# Side-chain requirements at a nanobody interface with TusA

The starting design is a 125-residue nanobody (VHH) modelled against the bacterial sulfurtransferase TusA, where it lies across a helix and the neighbouring N-terminal strand.

Target sequence: MRTVDARGLSCPEPVILTKKALEAGESMYQILVDNPTAKENVTRFATHQGYKVSYKEESEDYILTLKK

Starting design: QVQLQESGGGLVQPGGSLRLSCAASGFTFDDVVDSWVRQAPGEGREWVSYIFSDSKVIYYADSVKGRFTIARDNVKNTLYLLMDSLKSDDTAVYYCARFDIIVTDGVYMISPPVWGQGTQVTVSS

This is the structural model for those sequences.
């Protein structure tokens, strides 16, 4: 499983980094972001790429799980 | 360490055009993201456009879409911003910025960006 650590990043950086990671073609990713705008933008992007997205909040972070 | 130097700014009338250049010197990485960011007086920074080093992924802010074109010359290690149909709202200092995508043990991160010094673009009658 590959991980994208986009905490401390703001638009458009979390989506940029996620785009790069998805080129690896894995079926599952974990994406770390620290604001709701990044969570929504990465979720929308990953959904358009064919992933199912879930998330949880931990200590003001969002931990997104992307699965095909 | 990469160093970035912008050029091509100036005074232009509304409807005019400019081409900004950003020359990069120093080591060139294969997985970089180059961007143009602008800051108007009293405003925060606005990401105008970005491009991956392989030119496959390009972004434009809605405020400039259809008027600005980002391009990268990998041989010259130079980033361009072609600005057409300029408006007074485009008046700002334009910076180029580069950051690396770092992958360690299957974890993707972005390095802190390297910034140029900026070039002034003024759109006025």
């Amino acid at each position: 499983m590959r991980t994208v650590d986009a905490r401390g990043l703001s638009c458009p950086e979390p989506v940029i980094l996620t785009k790069k990671a998805l080129e690896a073609g894995e079926s599952m990713y974990q994406i770390l972001v620290d604001n709701p705008t990044a969570k929504e933008n990465v979720t929308r992007f990953a959904t358009h790429q064919g992933y199912k997205v879930s998330y949880k909040e931990e200590s003001e972070d969002y931990i997104l799980t992307l699965k095909k | 360490q990469v160093q970035l130097q912008e050029s091509g700014g100036g005074l232009v009338q509304p409807g005019g055009s400019l081409r900004l250049s950003c020359a990069a010197s120093g080591f060139t990485f294969d997985d970089v993201v180059d961007s143009w960011v602008r800051q108007a007086p009293g405003e925060g920074r606005e990401w105008v456009s970005y491009i991956f080093s392989d030119s496959k992924v390009i972004y434009y802010a809605d405020s400039v879409k259809g008027r600005f074109t980002i391009a990268r010359d990998n041989v010259k290690n130079t980033l361009y911003l072609l600005m057409d149909s300029l408006k007074s709202d485009d008046t700002a200092v334009y910076y180029c910025a580069r950051f690396d995508i770092i992958v360690t043990d299957g974890v993707y991160m972005i390095s802190p960006p390297v910034w140029g010094q900026g070039t002034q673009v003024t759109v006025s009658s």

Numbering is sequential along each chain and follows no antibody scheme. In CDR3, G106 and Y108 form backbone hydrogen bonds with the target strand, while F99, I101, Y108 and I110 rest against the helix. Binder residues V33, W47 and Y50 cover the patch formed by target P12 and I16, and binder D31, F52 and I101 gather around target K20. All structures and outcomes described here are computed predictions, with no affinity measurement behind them.

## 1. I110L

Binder I110, in CDR3, lies against target L9 and L17. In summary, I110L is a predicted improvement on the starting design, and it becomes the current lead. Leucine keeps both contacts and also reaches target E13, suggesting that a branch further from the backbone fits this surface better.

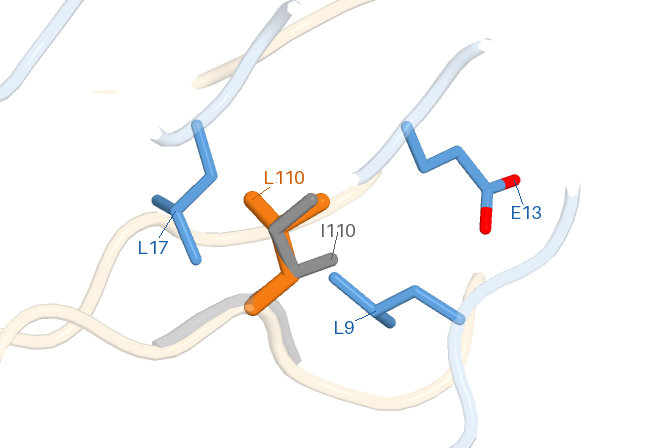
I110L beside target L9, E13 and L17, with the old side chain in gray, the new one in orange and target residues in blue. These views use one predicted model apiece and draw its polar contacts as dashes; only those that persist from model to model count as bonds in the text.

## 2. D31G

Binder D31, in CDR1, forms a salt bridge with target K20. Relative to the current lead, D31G is predicted to strongly disfavor complex formation. Glycine makes no lasting contact, and although binder I101 gains target L17, binder Y50 and Y59 lose their packing against target E13 and P12, respectively. The missing charge pair is the likely cause, perhaps compounded by a more flexible loop.

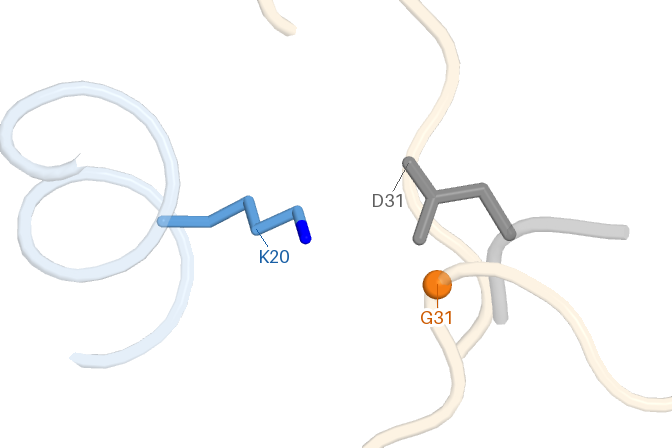
D31G shown with target K20.

## 3. Y108W

The side chain of binder Y108 hydrogen-bonds to target R2 and sits among R2, V4, L17, K20 and A21. The Y108W variant is expected to bind less tightly than the current lead. Tryptophan preserves the backbone pairing but gives up the R2 hydrogen bond and the L17 and K20 contacts. Its larger ring may fit poorly between strand and helix.

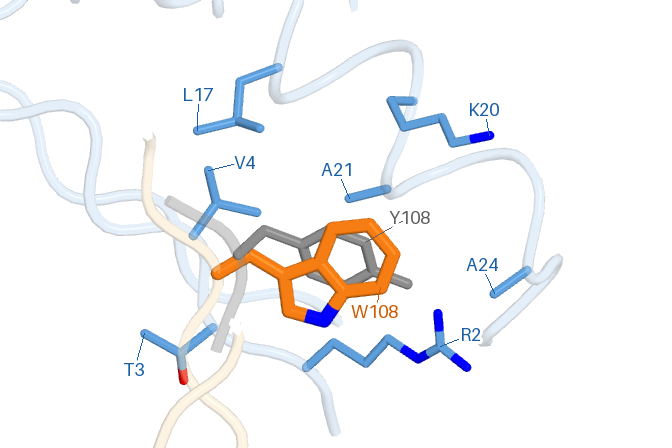
Y108W among target R2, V4, L17, K20 and A21.

## 4. I101T

Binder I101, in CDR3, rests against target K20. As a variant of the current lead, I101T is a far weaker predicted binder. Threonine touches target L17 and K20, and that lysine gains packing from binder D31 while losing it from Y108. These modest shifts do not explain so large an effect, though a hydroxyl may be costly in a partly nonpolar site.

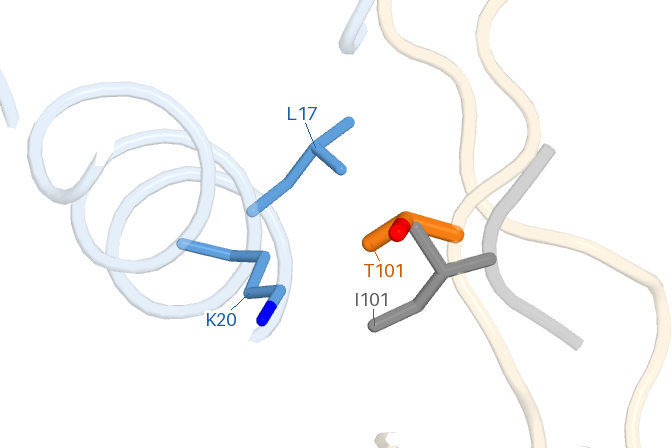
I101T next to target L17 and K20.

## 5. F99R

The ring of binder F99, in CDR3, lies against target E13. F99R renders the binder more potent in the prediction and joins I110L in the current lead. Arginine forms a salt bridge with E13, plausibly giving this acidic helix residue a better partner than a nonpolar ring.

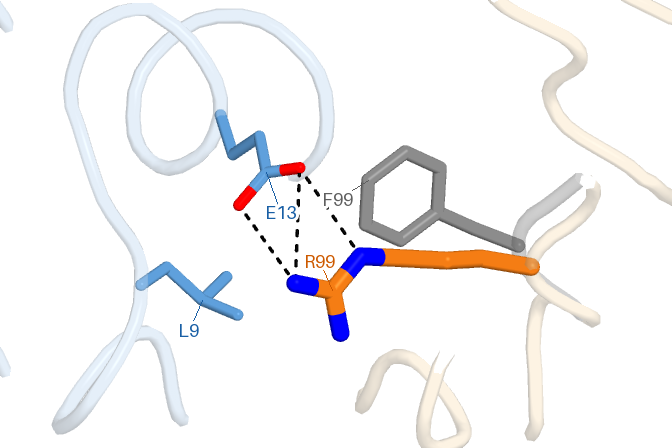
F99R with target L9 and E13.

## 6. M109S

Binder M109, in CDR3, only grazes target D5 and L17. With M109S swapped in, predicted binding ends up much like that of the current lead, which is retained. Serine is just as peripheral, so this side chain probably contributes little to the interface.

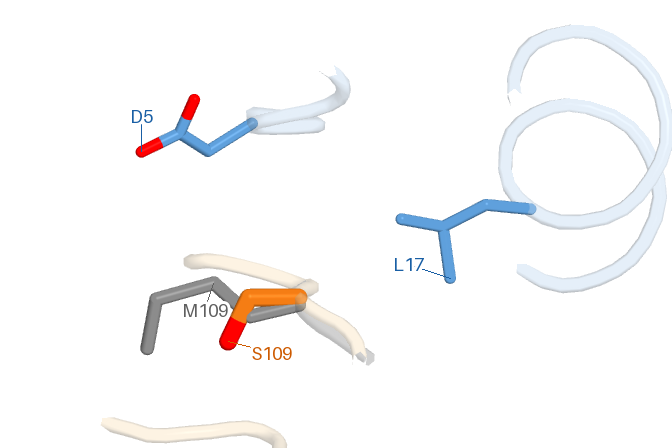
M109S near target D5 and L17.

## 7. R99Q

Binder R99 pairs with the charge of target E13. R99Q amounts to a predicted setback against the current lead. Glutamine still reaches E13, but through a hydrogen bond, which suggests that a neutral polar contact cannot replace the positive charge.

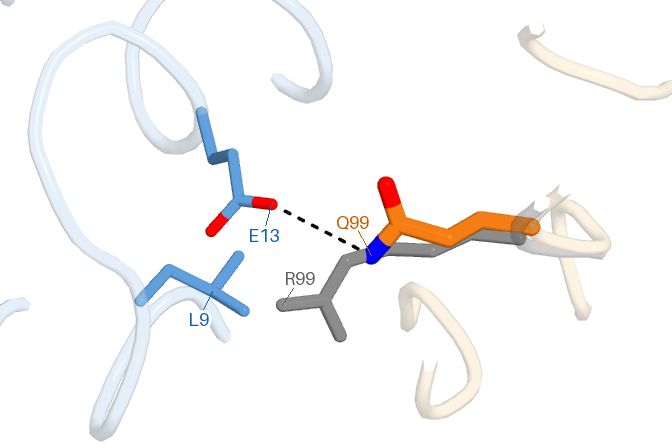
R99Q alongside target L9 and E13.

## 8. G106D

Binder G106, in CDR3, makes a backbone hydrogen bond with target T3. Relative to the current lead, G106D seems to leave modelled complex formation essentially unaffected, and it is not carried forward. Aspartate keeps that bond and leans against target R2, though the opposite charges form no salt bridge.

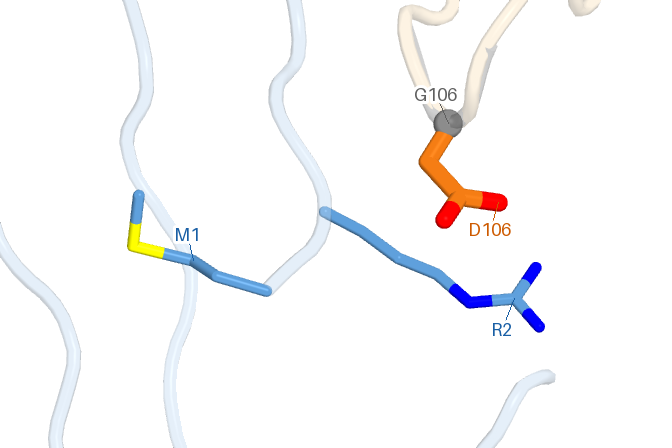
G106D beside target M1 and R2.

## 9. Y50S

In the current lead, binder Y50 of CDR2 covers target P12, E13 and I16 and hydrogen-bonds to E13. The Y50S variant is computed to bind about as tightly, and the lead stands. Serine retains only the P12 contact, but binder R99 and L110 now pack against target E13, which may offset the missing ring.

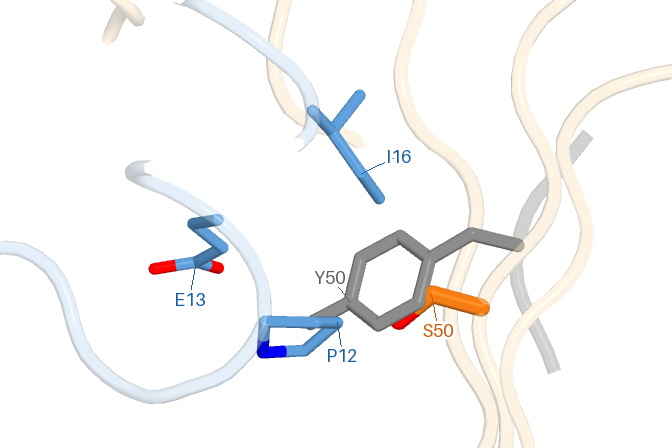
Y50S with target P12, E13 and I16.

## 10. G106R

Binder G106 meets the target only through its backbone bond to T3. As a variant of the current lead, G106R is predicted to be about equally effective and is not adopted. Arginine preserves the bond and forms a salt bridge with target E26, but also lies against the like-charged target R2. Attraction and repulsion may roughly cancel.

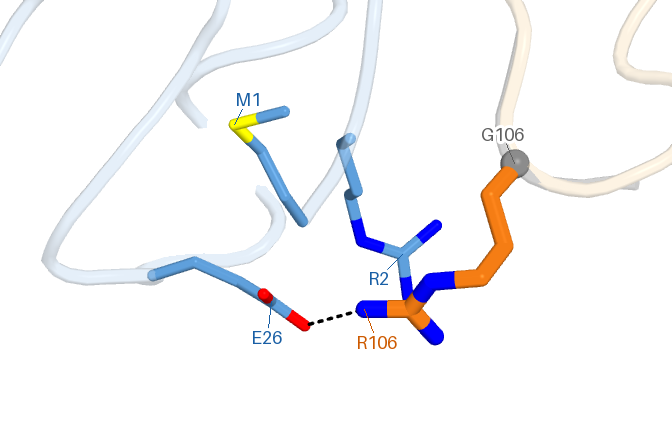
G106R near target M1, R2 and E26.

## 11. Y50G

This mutation removes the side chain through which binder Y50 touches target P12, E13 and I16. Y50G leaves predicted potency about where it is, so tyrosine stays. Glycine has no persistent contact, while binder framework residue W47 gains packing with target S10 and E13 and a hydrogen bond to E13. Once again, a neighbour appears to compensate.

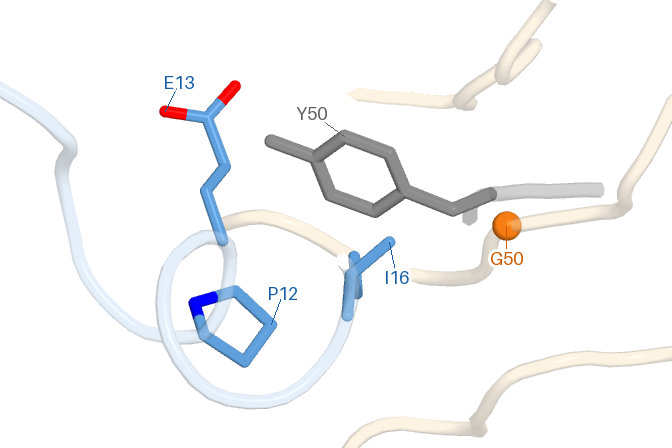
Y50G shown with target P12, E13 and I16.

## 12. Y108H

In the current lead, binder Y108 hydrogen-bonds to target R2 and contacts R2, V4, L17 and A21. Swapping in Y108H yields a weaker predicted binder. Histidine maintains the backbone pairing but packs only against R2, while binder M109 gains target D5. The smaller, more polar ring probably leaves the hydrophobic surface between strand and helix poorly covered.

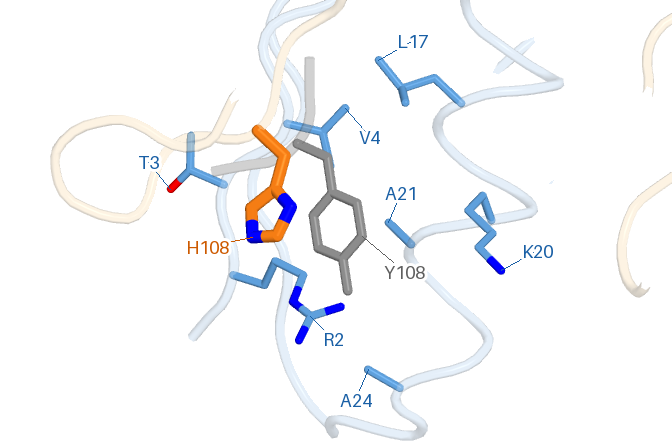
Y108H among target R2, V4, L17 and A21.

## 13. G106H

Here a ring is added at binder G106, the backbone partner of target T3. Overall, G106H is a neutral change in predicted binding, and the current lead is kept. Histidine holds the same bond and rests against target R2. Together with aspartate and arginine, this suggests that the position acts mainly through its backbone.

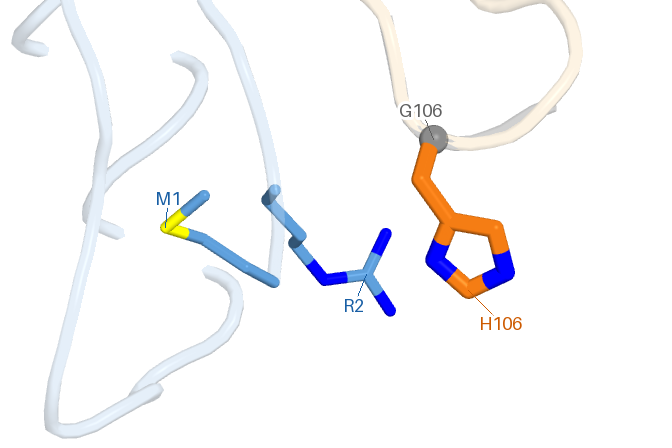
G106H next to target M1 and R2.

## 14. Y108I

An aliphatic side chain replaces the binder Y108 ring that spans target R2, V4, L17 and A21. Relative to the current lead, Y108I appears to leave computed complex formation about unchanged, and it is not taken forward. Isoleucine keeps the backbone pairing and, of those four contacts, only L17. Target K20 also changes binder partners, losing D31 and I101 but gaining a salt bridge with D54 and packing from V57. The retained L17 contact and this rearrangement may together make up for the ring.

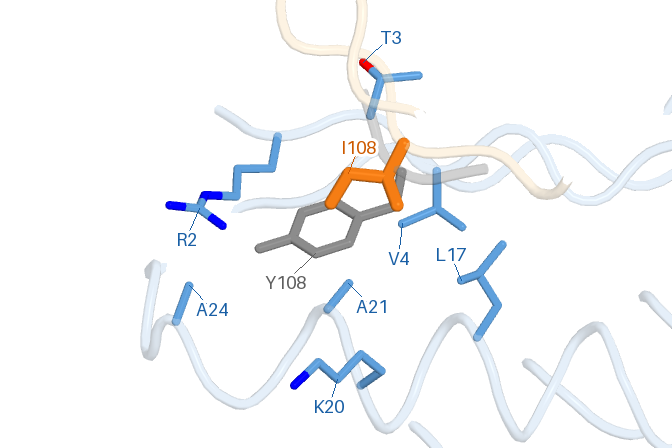
Y108I with target R2, V4, L17, K20 and A21.

## 15. Y108D

This mutation places a negative charge where binder Y108 touches target R2 and the nonpolar V4, L17 and A21. The Y108D variant is predicted to bind far less tightly than the current lead. Aspartate forms a salt bridge with R2 and keeps V4 and the backbone pairing, but loses L17 and A21. The bridge from binder D31 to target K20 also disappears. The new charge pair apparently cannot repay these losses, or the cost of a carboxylate beside a hydrophobic surface.

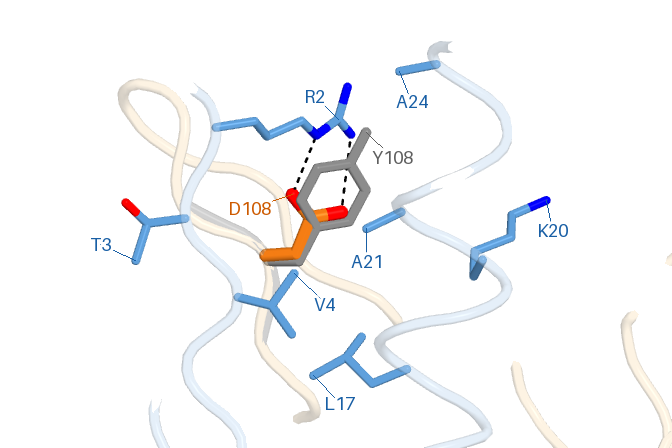
Y108D beside target R2, V4, L17, K20 and A21.

## 16. R99G

Binder R99 supplies the salt bridge to target E13. As a variant of the current lead, R99G is expected to be a weaker binder. Glycine makes no stable contact, and new packing of binder L110 against E13 seems an inadequate substitute. As with glutamine, the result points to the value of the charge.

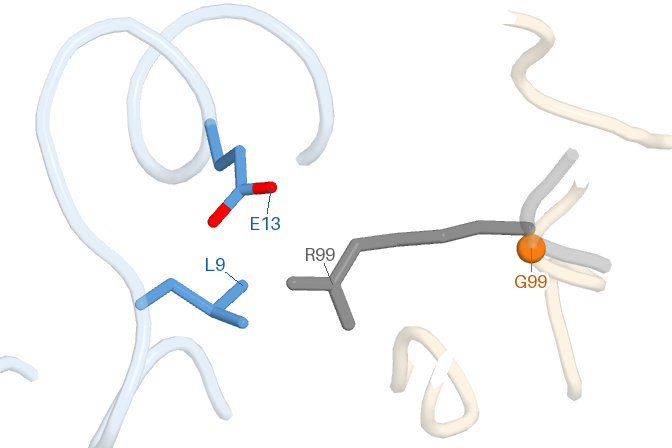
R99G near target L9 and E13.

## 17. F52T

Binder F52, in CDR2, lies against target I16 and K20. F52T renders the binder more potent than the current lead in the prediction, and the mutation is kept. Threonine itself only brushes I16, but binder D54 gains a salt bridge with target K20, and binder V57 settles against target I16. The benefit is probably indirect, with removal of the bulky ring letting other CDR2 residues engage the helix.

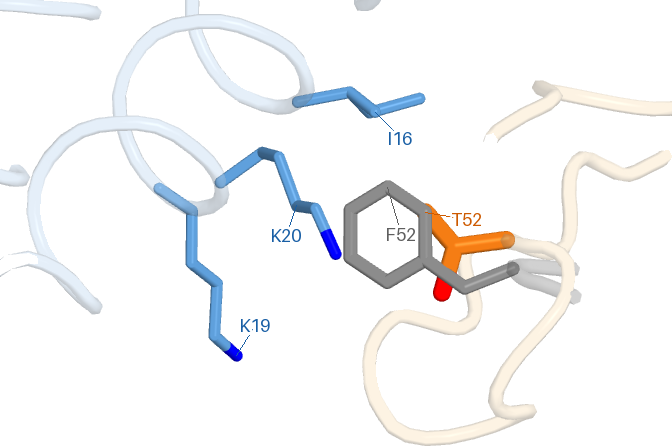
F52T alongside target I16, K19 and K20.

## The final design and what the target favors

The best design overall is I110L+F99R+F52T. It is predicted to bind far better than the starting design, and its interface is modelled with confidence.

Final design: QVQLQESGGGLVQPGGSLRLSCAASGFTFDDVVDSWVRQAPGEGREWVSYITSDSKVIYYADSVKGRFTIARDNVKNTLYLLMDSLKSDDTAVYYCARRDIIVTDGVYMLSPPVWGQGTQVTVSS

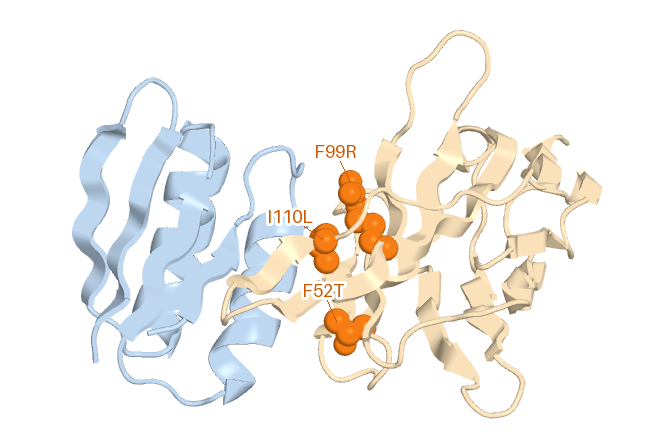
The whole final complex, with the target in pale blue, the binder in pale orange and side chains that differ from the start as orange spheres.

The predictions favor a binder that complements two charges on the TusA helix. Target E13 is better served by arginine at binder position 99 than by phenylalanine, glutamine or glycine. Target K20 appears to need an acidic partner, supplied in the final design by both D31 and D54, since the variants left without either bridge fare far worse.

Between these charges, the models favor nonpolar cover: binder L110 on target L9 and L17, binder I101 against target K20, and a hydrophobic residue at binder position 108. Tyrosine and isoleucine both serve there and both reach target L17, whereas tryptophan, histidine and aspartate lose that contact and are best avoided, as is threonine at 101. Backbone pairing with target T3 and D5 persists in every variant at 108, so it does not suffice alone.

In CDR2, the smaller threonine is preferred to phenylalanine at 52, apparently because it lets neighbouring residues reach the helix. Binder positions 50, 106 and 109 tolerate the mutations tried, with no clear predicted gain or loss.